Engineer: The target is inorganic pyrophosphatase: MPKDNLISQLPAGKNPPFEINCVVEIPKGSSNKYEYDEVIKAFKLDRALYEAVFYPAEYGFIPQTFNKQDDDPLDIMVLSTFPTFPGCLVACRPIGVLRLIDSGEEDNKIIAVSANDPRFEEIRELDDLSIHAKKEIKNFFENYAELQTEKKIKIEGWSGKDKAHEIIRKAIEDYQKKK

The starting design is a 94-residue minibinder: QTFRERLEEAAADPINGQQRVLEAVQQEAADILARYLAIDNVSRDDLRRYFDEQQAVLDEAMAFAREQGFAEALEELQYMERYLRDMAEQVLSQ

A model of the two together, with the target as the first chain:
Amino acid sequence: MPKDNLISQLPAGKNPPFEINCVVEIPKGSSNKYEYDEVIKAFKLDRALYEAVFYPAEYGFIPQTFNKQDDDPLDIMVLSTFPTFPGCLVACRPIGVLRLIDSGEEDNKIIAVSANDPRFEEIRELDDLSIHAKKEIKNFFENYAELQTEKKIKIEGWSGKDKAHEIIRKAIEDYQKKK
Amino acid sequence: QTFRERLEEAAADPINGQQRVLEAVQQEAADILARYLAIDNVSRDDLRRYFDEQQAVLDEAMAFAREQGFAEALEELQYMERYLRDMAEQVLSQ
Repeated sequence: MPKDNLISQLPAGKNPPFEINCVVEIPKGSSNKYEYDEVIKAFKLDRALYEAVFYPAEYGFIPQTFNKQDDDPLDIMVLSTFPTFPGCLVACRPIGVLRLIDSGEEDNKIIAVSANDPRFEEIRELDDLSIHAKKEIKNFFENYAELQTEKKIKIEGWSGKDKAHEIIRKAIEDYQKKK
Repeated sequence: QTFRERLEEAAADPINGQQRVLEAVQQEAADILARYLAIDNVSRDDLRRYFDEQQAVLDEAMAFAREQGFAEALEELQYMERYLRDMAEQVLSQ
């Protein structure tokens, strides 16, 4: 039974799947893995990353979405210039998907840019990012859990904006069915 | 200590005053969020109060930034206000 709290009232976006919202959990540059905990209704530190790495962008979830693979809202990474804070709301434009397998289960990451950061106005698809930017994102996900002996991360590849939109629509539909 | 007093303390930094003001605004916004996150079965009145409180912070911060001549902070605060208004419309129109 979903509880009617502030976060559950936030829509998935102004114009999903094209313009969506991210509830930030982990700000750009953080080595602390913050997570929203629905039971205590707060952002709490899950752990510090075991690796000497930092999140390369804002990371969080899309409100009012449901990912059947992990029973959580859909994950999203938002490229922007400056870090925010846990709980901050950011308007985003999806540009693609990093497809990965986490310990045998699909764990796709929506990749987006901040909708209102002028430095990203011309970034509309993954191919608009530099090759190095894509390598940094991929490298982060390959390595951020390497010292956790029980985790095996395998990068399956990149998919474009249309695939991101498809995944988002499905997650919104699945949220409504669960509701 | 009032939010205005925290803005004044932030602005006193001769090198980083604008950034410190934005940090004070972010902290105030986070404190408001934490209070409203704790509410079970949030009502429409609770949501309206949440958005009103967040708007009041931005209104005061923008007025303060104008007084200080903090053009870069003001630009960022105006962006934050537009996004807050759009979010409030989405939430309260449902």

How does it sit?

Analyst: On binder helix 2, Q26 and A30 meet target F85, L33 meets target G87, and L37 rests against target I7, Y36 and F43. The following loop hydrogen-bonds to the backbone of target D4, and helix 3 touches target L6 and Q9. On helix 4, Y83 lies over target L89, V90 and A91, and D86 forms a salt bridge with target K14. All structures and effects here are computed predictions, not measurements.

Engineer: How would you characterise the impact of L33V on the bound state?

Analyst: It is predicted to be strongly destabilised. Leucine reaches target G87, whereas the valine variant has no reliable docked position. Glycine offers no side chain to meet it halfway, so valine may simply be too short. The start remains the running best.

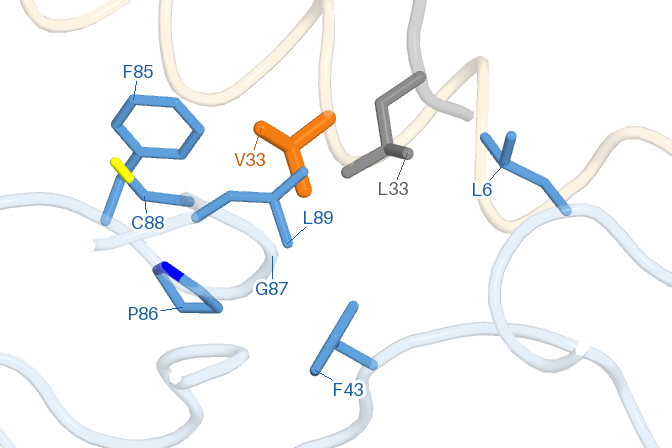
L33V overlaid on the earlier pose near target L6, F43 and G87, with the old side chain gray, the new one orange and target residues blue. Each close-up shows one of several predicted models, with close polar atoms joined by dashes; the description keeps to bonds found in a majority of the models.

Engineer: Is D86Y+Q94M enhancing, neutral or detrimental for predicted affinity?

Analyst: Highly detrimental, and no convincing complex emerges. Tyrosine cannot replace D86's salt bridge with target K14, while the binder's terminal Q94 only grazes target Q9 and P11 beforehand. Either mutation could be responsible.

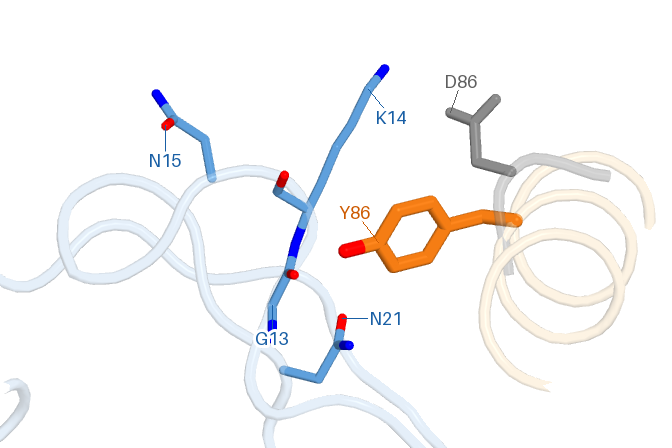
D86Y overlaid on the earlier pose near target K14 and N21.

Engineer: What is your best estimate of how N41H affects binding?

Analyst: It weakens it greatly, by this estimate, leaving the docking uncertain. Binder N41 bonds to target D4 backbone to backbone, which histidine could also do, so the contact doesn't explain the loss. Asparagine may favor the loop's shape.

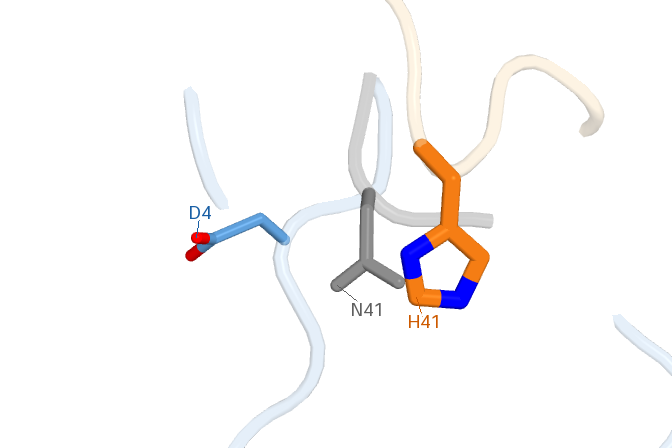
N41H overlaid on the earlier pose beside target D4.

Engineer: With L37Y, is predicted binding increased, decreased or unchanged?

Analyst: Sharply decreased, with no dependable binding mode. Leucine fits against target I7, Y36 and F43, and a larger ring with a polar tip probably suits that hydrophobic patch less well.

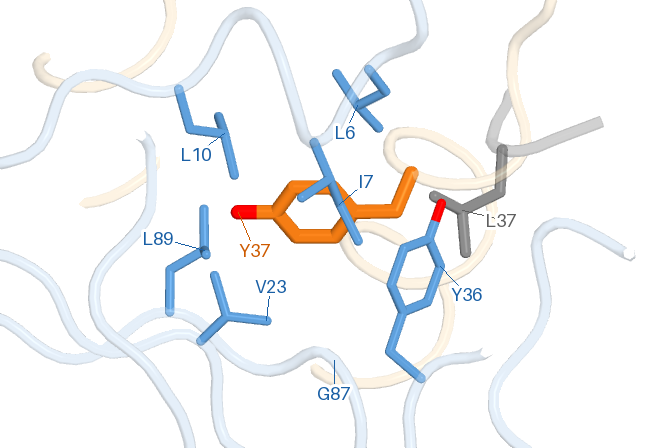
L37Y overlaid on the earlier pose near target I7, Y36 and L89.

Engineer: What happens to affinity when L33F is introduced?

Analyst: Predicted affinity rises. Phenylalanine keeps target G87 and adds L6 and I7, plausibly filling space that leucine leaves open and valine would widen. That comes despite binder M87 losing target N21 and L89, and binder Q90 losing its hydrogen bond to target K14. This variant becomes the running best.

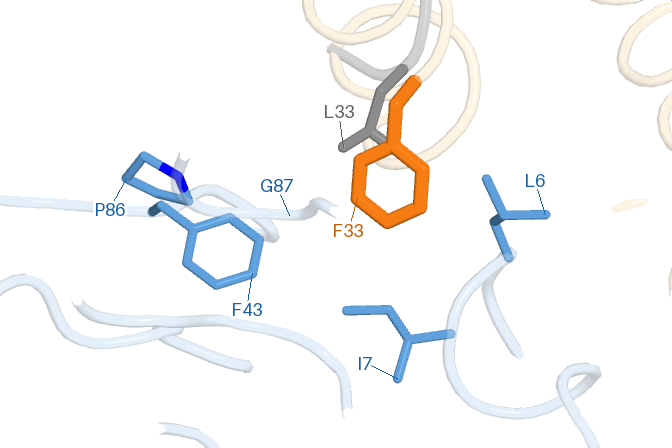
L33F among target L6, I7, F43 and G87.

Engineer: What does M80N+Y83Q do to the bound state?

Analyst: It is greatly stabilised in the prediction. On helix 4, M80 has no lasting target contact, but N80 hydrogen-bonds to the backbone of target P83 and touches T84. Q83 gives up tyrosine's contacts with target N21, L89 and A91 for a hydrogen bond to N116. Binder Q26 also gains a bond to target T84's backbone, while binder D40 loses its salt bridge to target K41.

Amides suit these exposed polar groups, and removing the ring may let the binder settle differently, but the credit can't be divided. Both mutations join L33F in the running best.

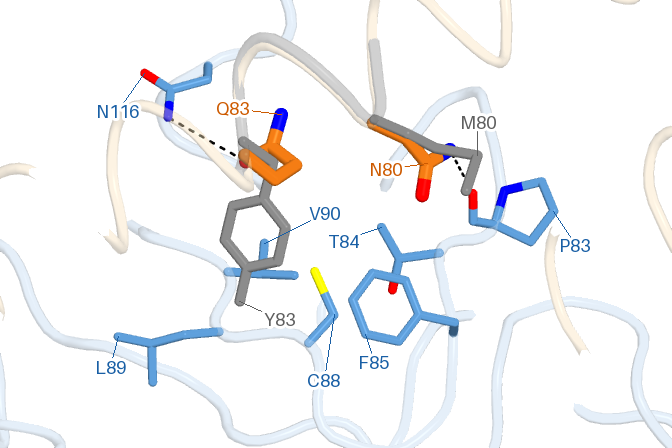
M80N+Y83Q near target P83, T84 and N116, with the old binder overlaid on the new pose.

Engineer: How would you classify the effect of binder Y36F on affinity?

Analyst: Neutral, as predicted. Either ring on helix 2 only brushes target L6, so the hydroxyl seems to add little. The running best keeps tyrosine.

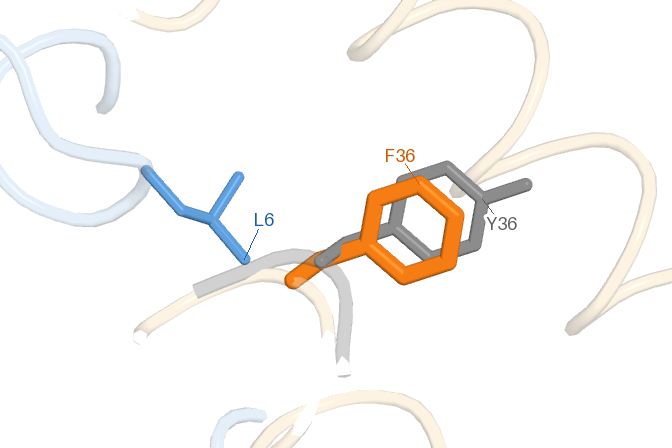
Binder Y36F beside target L6.

Engineer: Would you estimate that E76N strengthens, weakens or preserves binding?

Analyst: Preserves it, by this estimate. This helix 4 position stays against target F82 and P83, and asparagine adds a hydrogen bond to P83's backbone. Binder R82 loses its bond to target N116, however, and with no net gain the mutation is left behind.

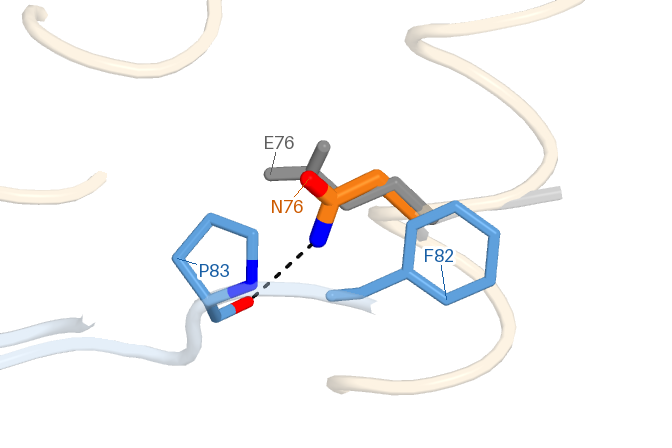
E76N beside target F82 and P83.

Engineer: Does A12R increase binding, decrease it or leave it unchanged?

Analyst: Expected binding is about unchanged. Neither residue at this helix 1 position makes sustained contact with the target, so the new charge has no evident partner there.

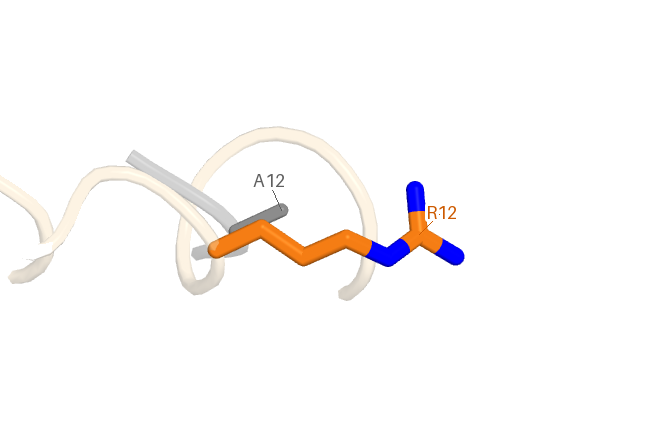
A12R, with no target residue close enough to draw.

Engineer: Where does affinity go with A29L+E76N?

Analyst: It holds roughly steady in the prediction. On helix 2, leucine touches target F85 just as alanine does, so the extra bulk finds no new partner. N76 keeps target F82 but loses P83, suggesting that its earlier hydrogen bond is not dependable. Neither mutation is kept.

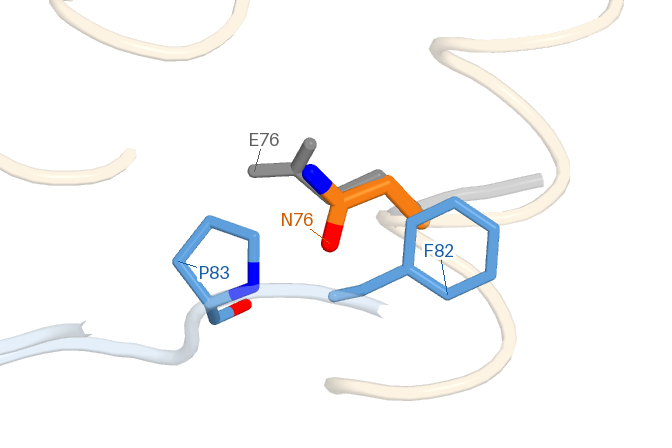
E76N in the A29L+E76N variant, near target F82 and P83.

Engineer: How does the bound state respond to Q26L+Y79H?

Analyst: It is predicted to be destabilised. Leucine stays near target T84 and F85 but loses P27, and its side chain cannot make glutamine's hydrogen bond to the T84 backbone. On helix 4, histidine retains tyrosine's bond to target S114 and contact with D117, but loses F82 and T84. Either loss could matter, and the running best stands.

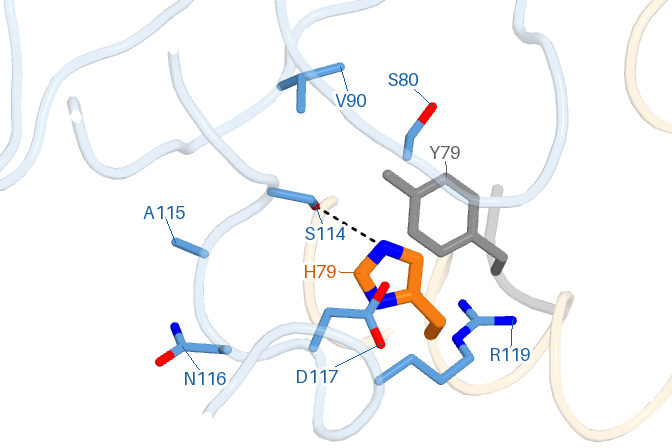
Y79H near target S114, N116 and D117.

Engineer: Would you call V42Y enhancing, neutral or detrimental?

Analyst: Detrimental to predicted affinity. Valine in the binder's loop touches target N5 and Q9. Tyrosine keeps N5, trades Q9 for L6 and makes a backbone hydrogen bond with target D4. Those contacts don't obviously explain the decline, though the ring may fit this loop poorly.

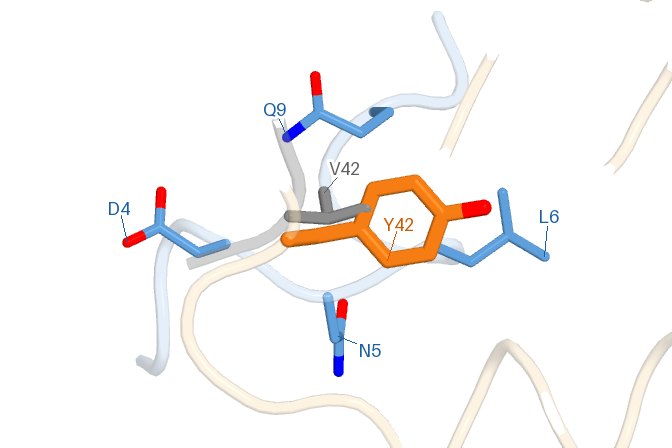
V42Y near target D4, N5, L6 and Q9.

Engineer: What is your estimate for binding with R82A?

Analyst: It is preserved, by this estimate. Alanine drops the hydrogen bond from helix 4 to target N116's backbone, and binder D86 loses its bond to N116 too. Both seem dispensable, perhaps because exposed polar groups can bond to water instead. With nothing gained, arginine stays.

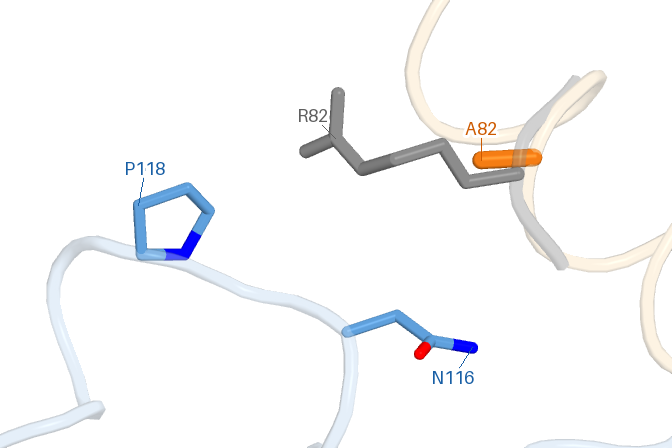
R82A near target N116 and P118.

Engineer: Is predicted binding increased, decreased or unchanged by D40M+R82I?

Analyst: Greatly decreased. In the loop, D40 only skims target D4, whereas methionine touches target K3. Isoleucine rests against target N116 without arginine's hydrogen bond. Binder E75 and E76 also lose target F82 and P83, respectively.

Since R82A is tolerated, that missing bond alone is an unlikely cause. Removing an acid near target lysines could hurt, as could a branched hydrophobic residue beside N116, but this variant can't distinguish them.

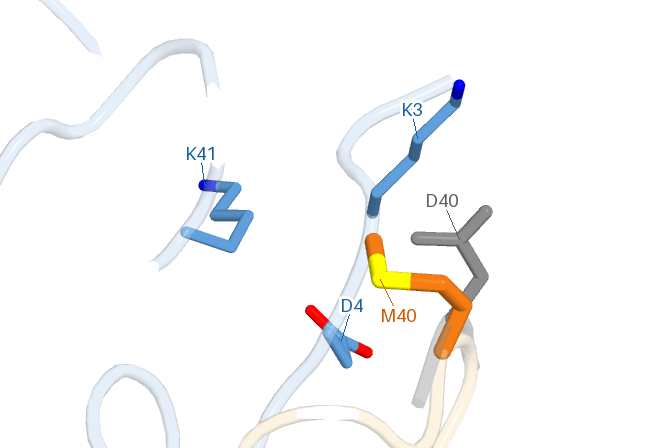
D40M near target K3, D4 and K41.

Engineer: What happens to affinity with E76I?

Analyst: Predicted affinity holds steady. Isoleucine meets target F82 and P83 as glutamate does. Binder N80 and L84 gain target F85, while binder R82 and D86 lose their bonds to target N116. Position 76 apparently accepts acidic, neutral polar or hydrophobic side chains, and glutamate stays.

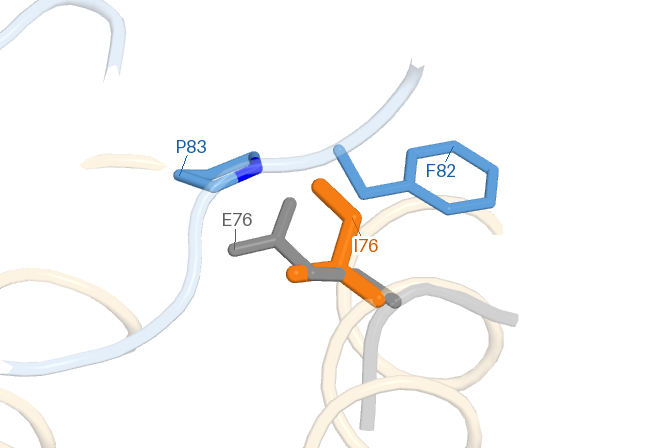
E76I beside target F82 and P83.

Engineer: How would you characterise the bound state with Y79S?

Analyst: Severely destabilised, in the prediction. Tyrosine spans target F82, T84 and D117 and hydrogen-bonds to S114, while serine makes only glancing contact with target N116. Binder Q26 also loses its bond to target T84. A hydroxyl apparently needs the ring's reach and surface here, which fits the decline in the variant containing Y79H.

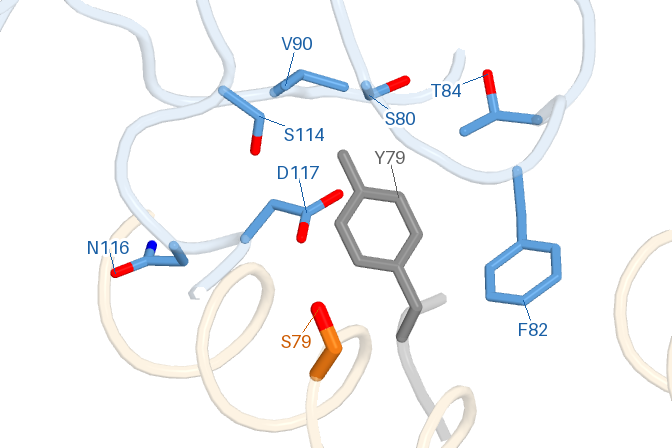
Y79S near target F82, T84, S114 and D117.

Engineer: How would you classify Y36M+L37Y for affinity?

Analyst: Detrimental, by prediction. Binder M36 makes fuller contact with target L6 than tyrosine does. Y37 keeps target N5, I7 and Y36 but loses A42, and binder V42 loses target Q9. The earlier L37Y result makes that mutation the likelier cause, although the surrounding design has changed and Y36M is not tested alone.

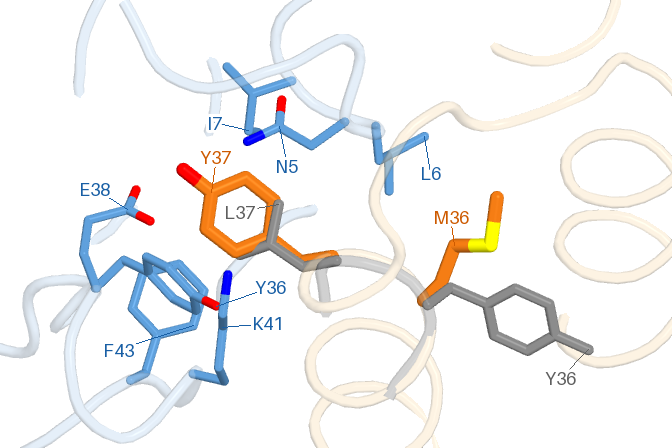
Binder Y36M+L37Y near target N5, L6, I7 and Y36.

Engineer: Does A29M+D86S strengthen, weaken or preserve binding?

Analyst: Preserves it, by this estimate. Methionine, like alanine, touches target F85. Serine gives up the salt bridge to target K14 and the hydrogen bond to N116, only brushing target A91 and N116. Unless M29 compensates, that bridge is not essential here, so its loss may not explain D86Y+Q94M either. Neither mutation is carried forward.

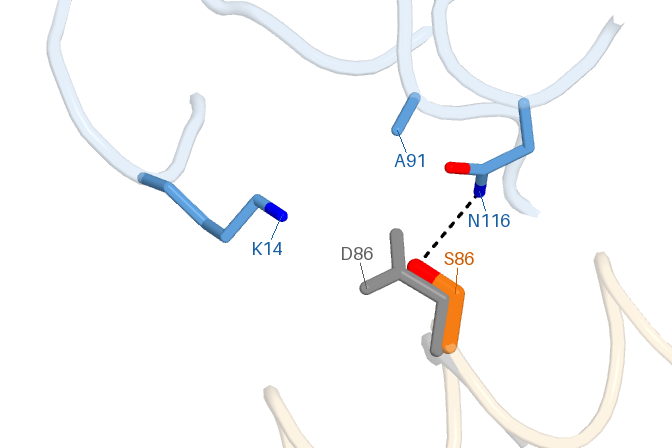
D86S near target K14, A91 and N116.

Engineer: Which design comes out best overall?

Analyst: The one carrying L33F+M80N+Y83Q, which has a confidently modelled interface and is predicted to bind far better than the start.

Its sequence is: QTFRERLEEAAADPINGQQRVLEAVQQEAADIFARYLAIDNVSRDDLRRYFDEQQAVLDEAMAFAREQGFAEALEELQYNERQLRDMAEQVLSQ

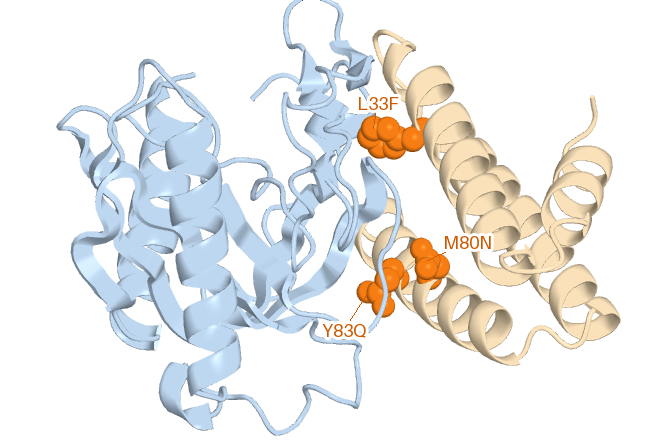
The final complex, with the target pale blue, the binder pale orange and side chains that differ from the start shown as orange spheres.

Engineer: So what does this target want from a binder?

Analyst: The predictions favor hydrophobic side chains of the right size on helix 2: phenylalanine at 33 against target L6, I7, F43 and G87, and leucine at 37 against target I7 and Y36. On helix 4 they favor tyrosine at 79, spanning target F82 and T84 and bonding to S114, along with the pair N80 and Q83, whose amides reach target P83's backbone and N116. Binder Q26 is worth keeping for its bond to target T84, though its contribution is not isolated.

They argue against shrinking binder positions 33 or 79, placing tyrosine at 37 or 42, or putting histidine at 41. D40M+R82I and D86Y+Q94M are also best avoided, with the individual causes unresolved. Binder positions 12, 29 and 76 look tolerant, as do phenylalanine at 36 and alanine at 82, but none of those changes offers a predicted gain.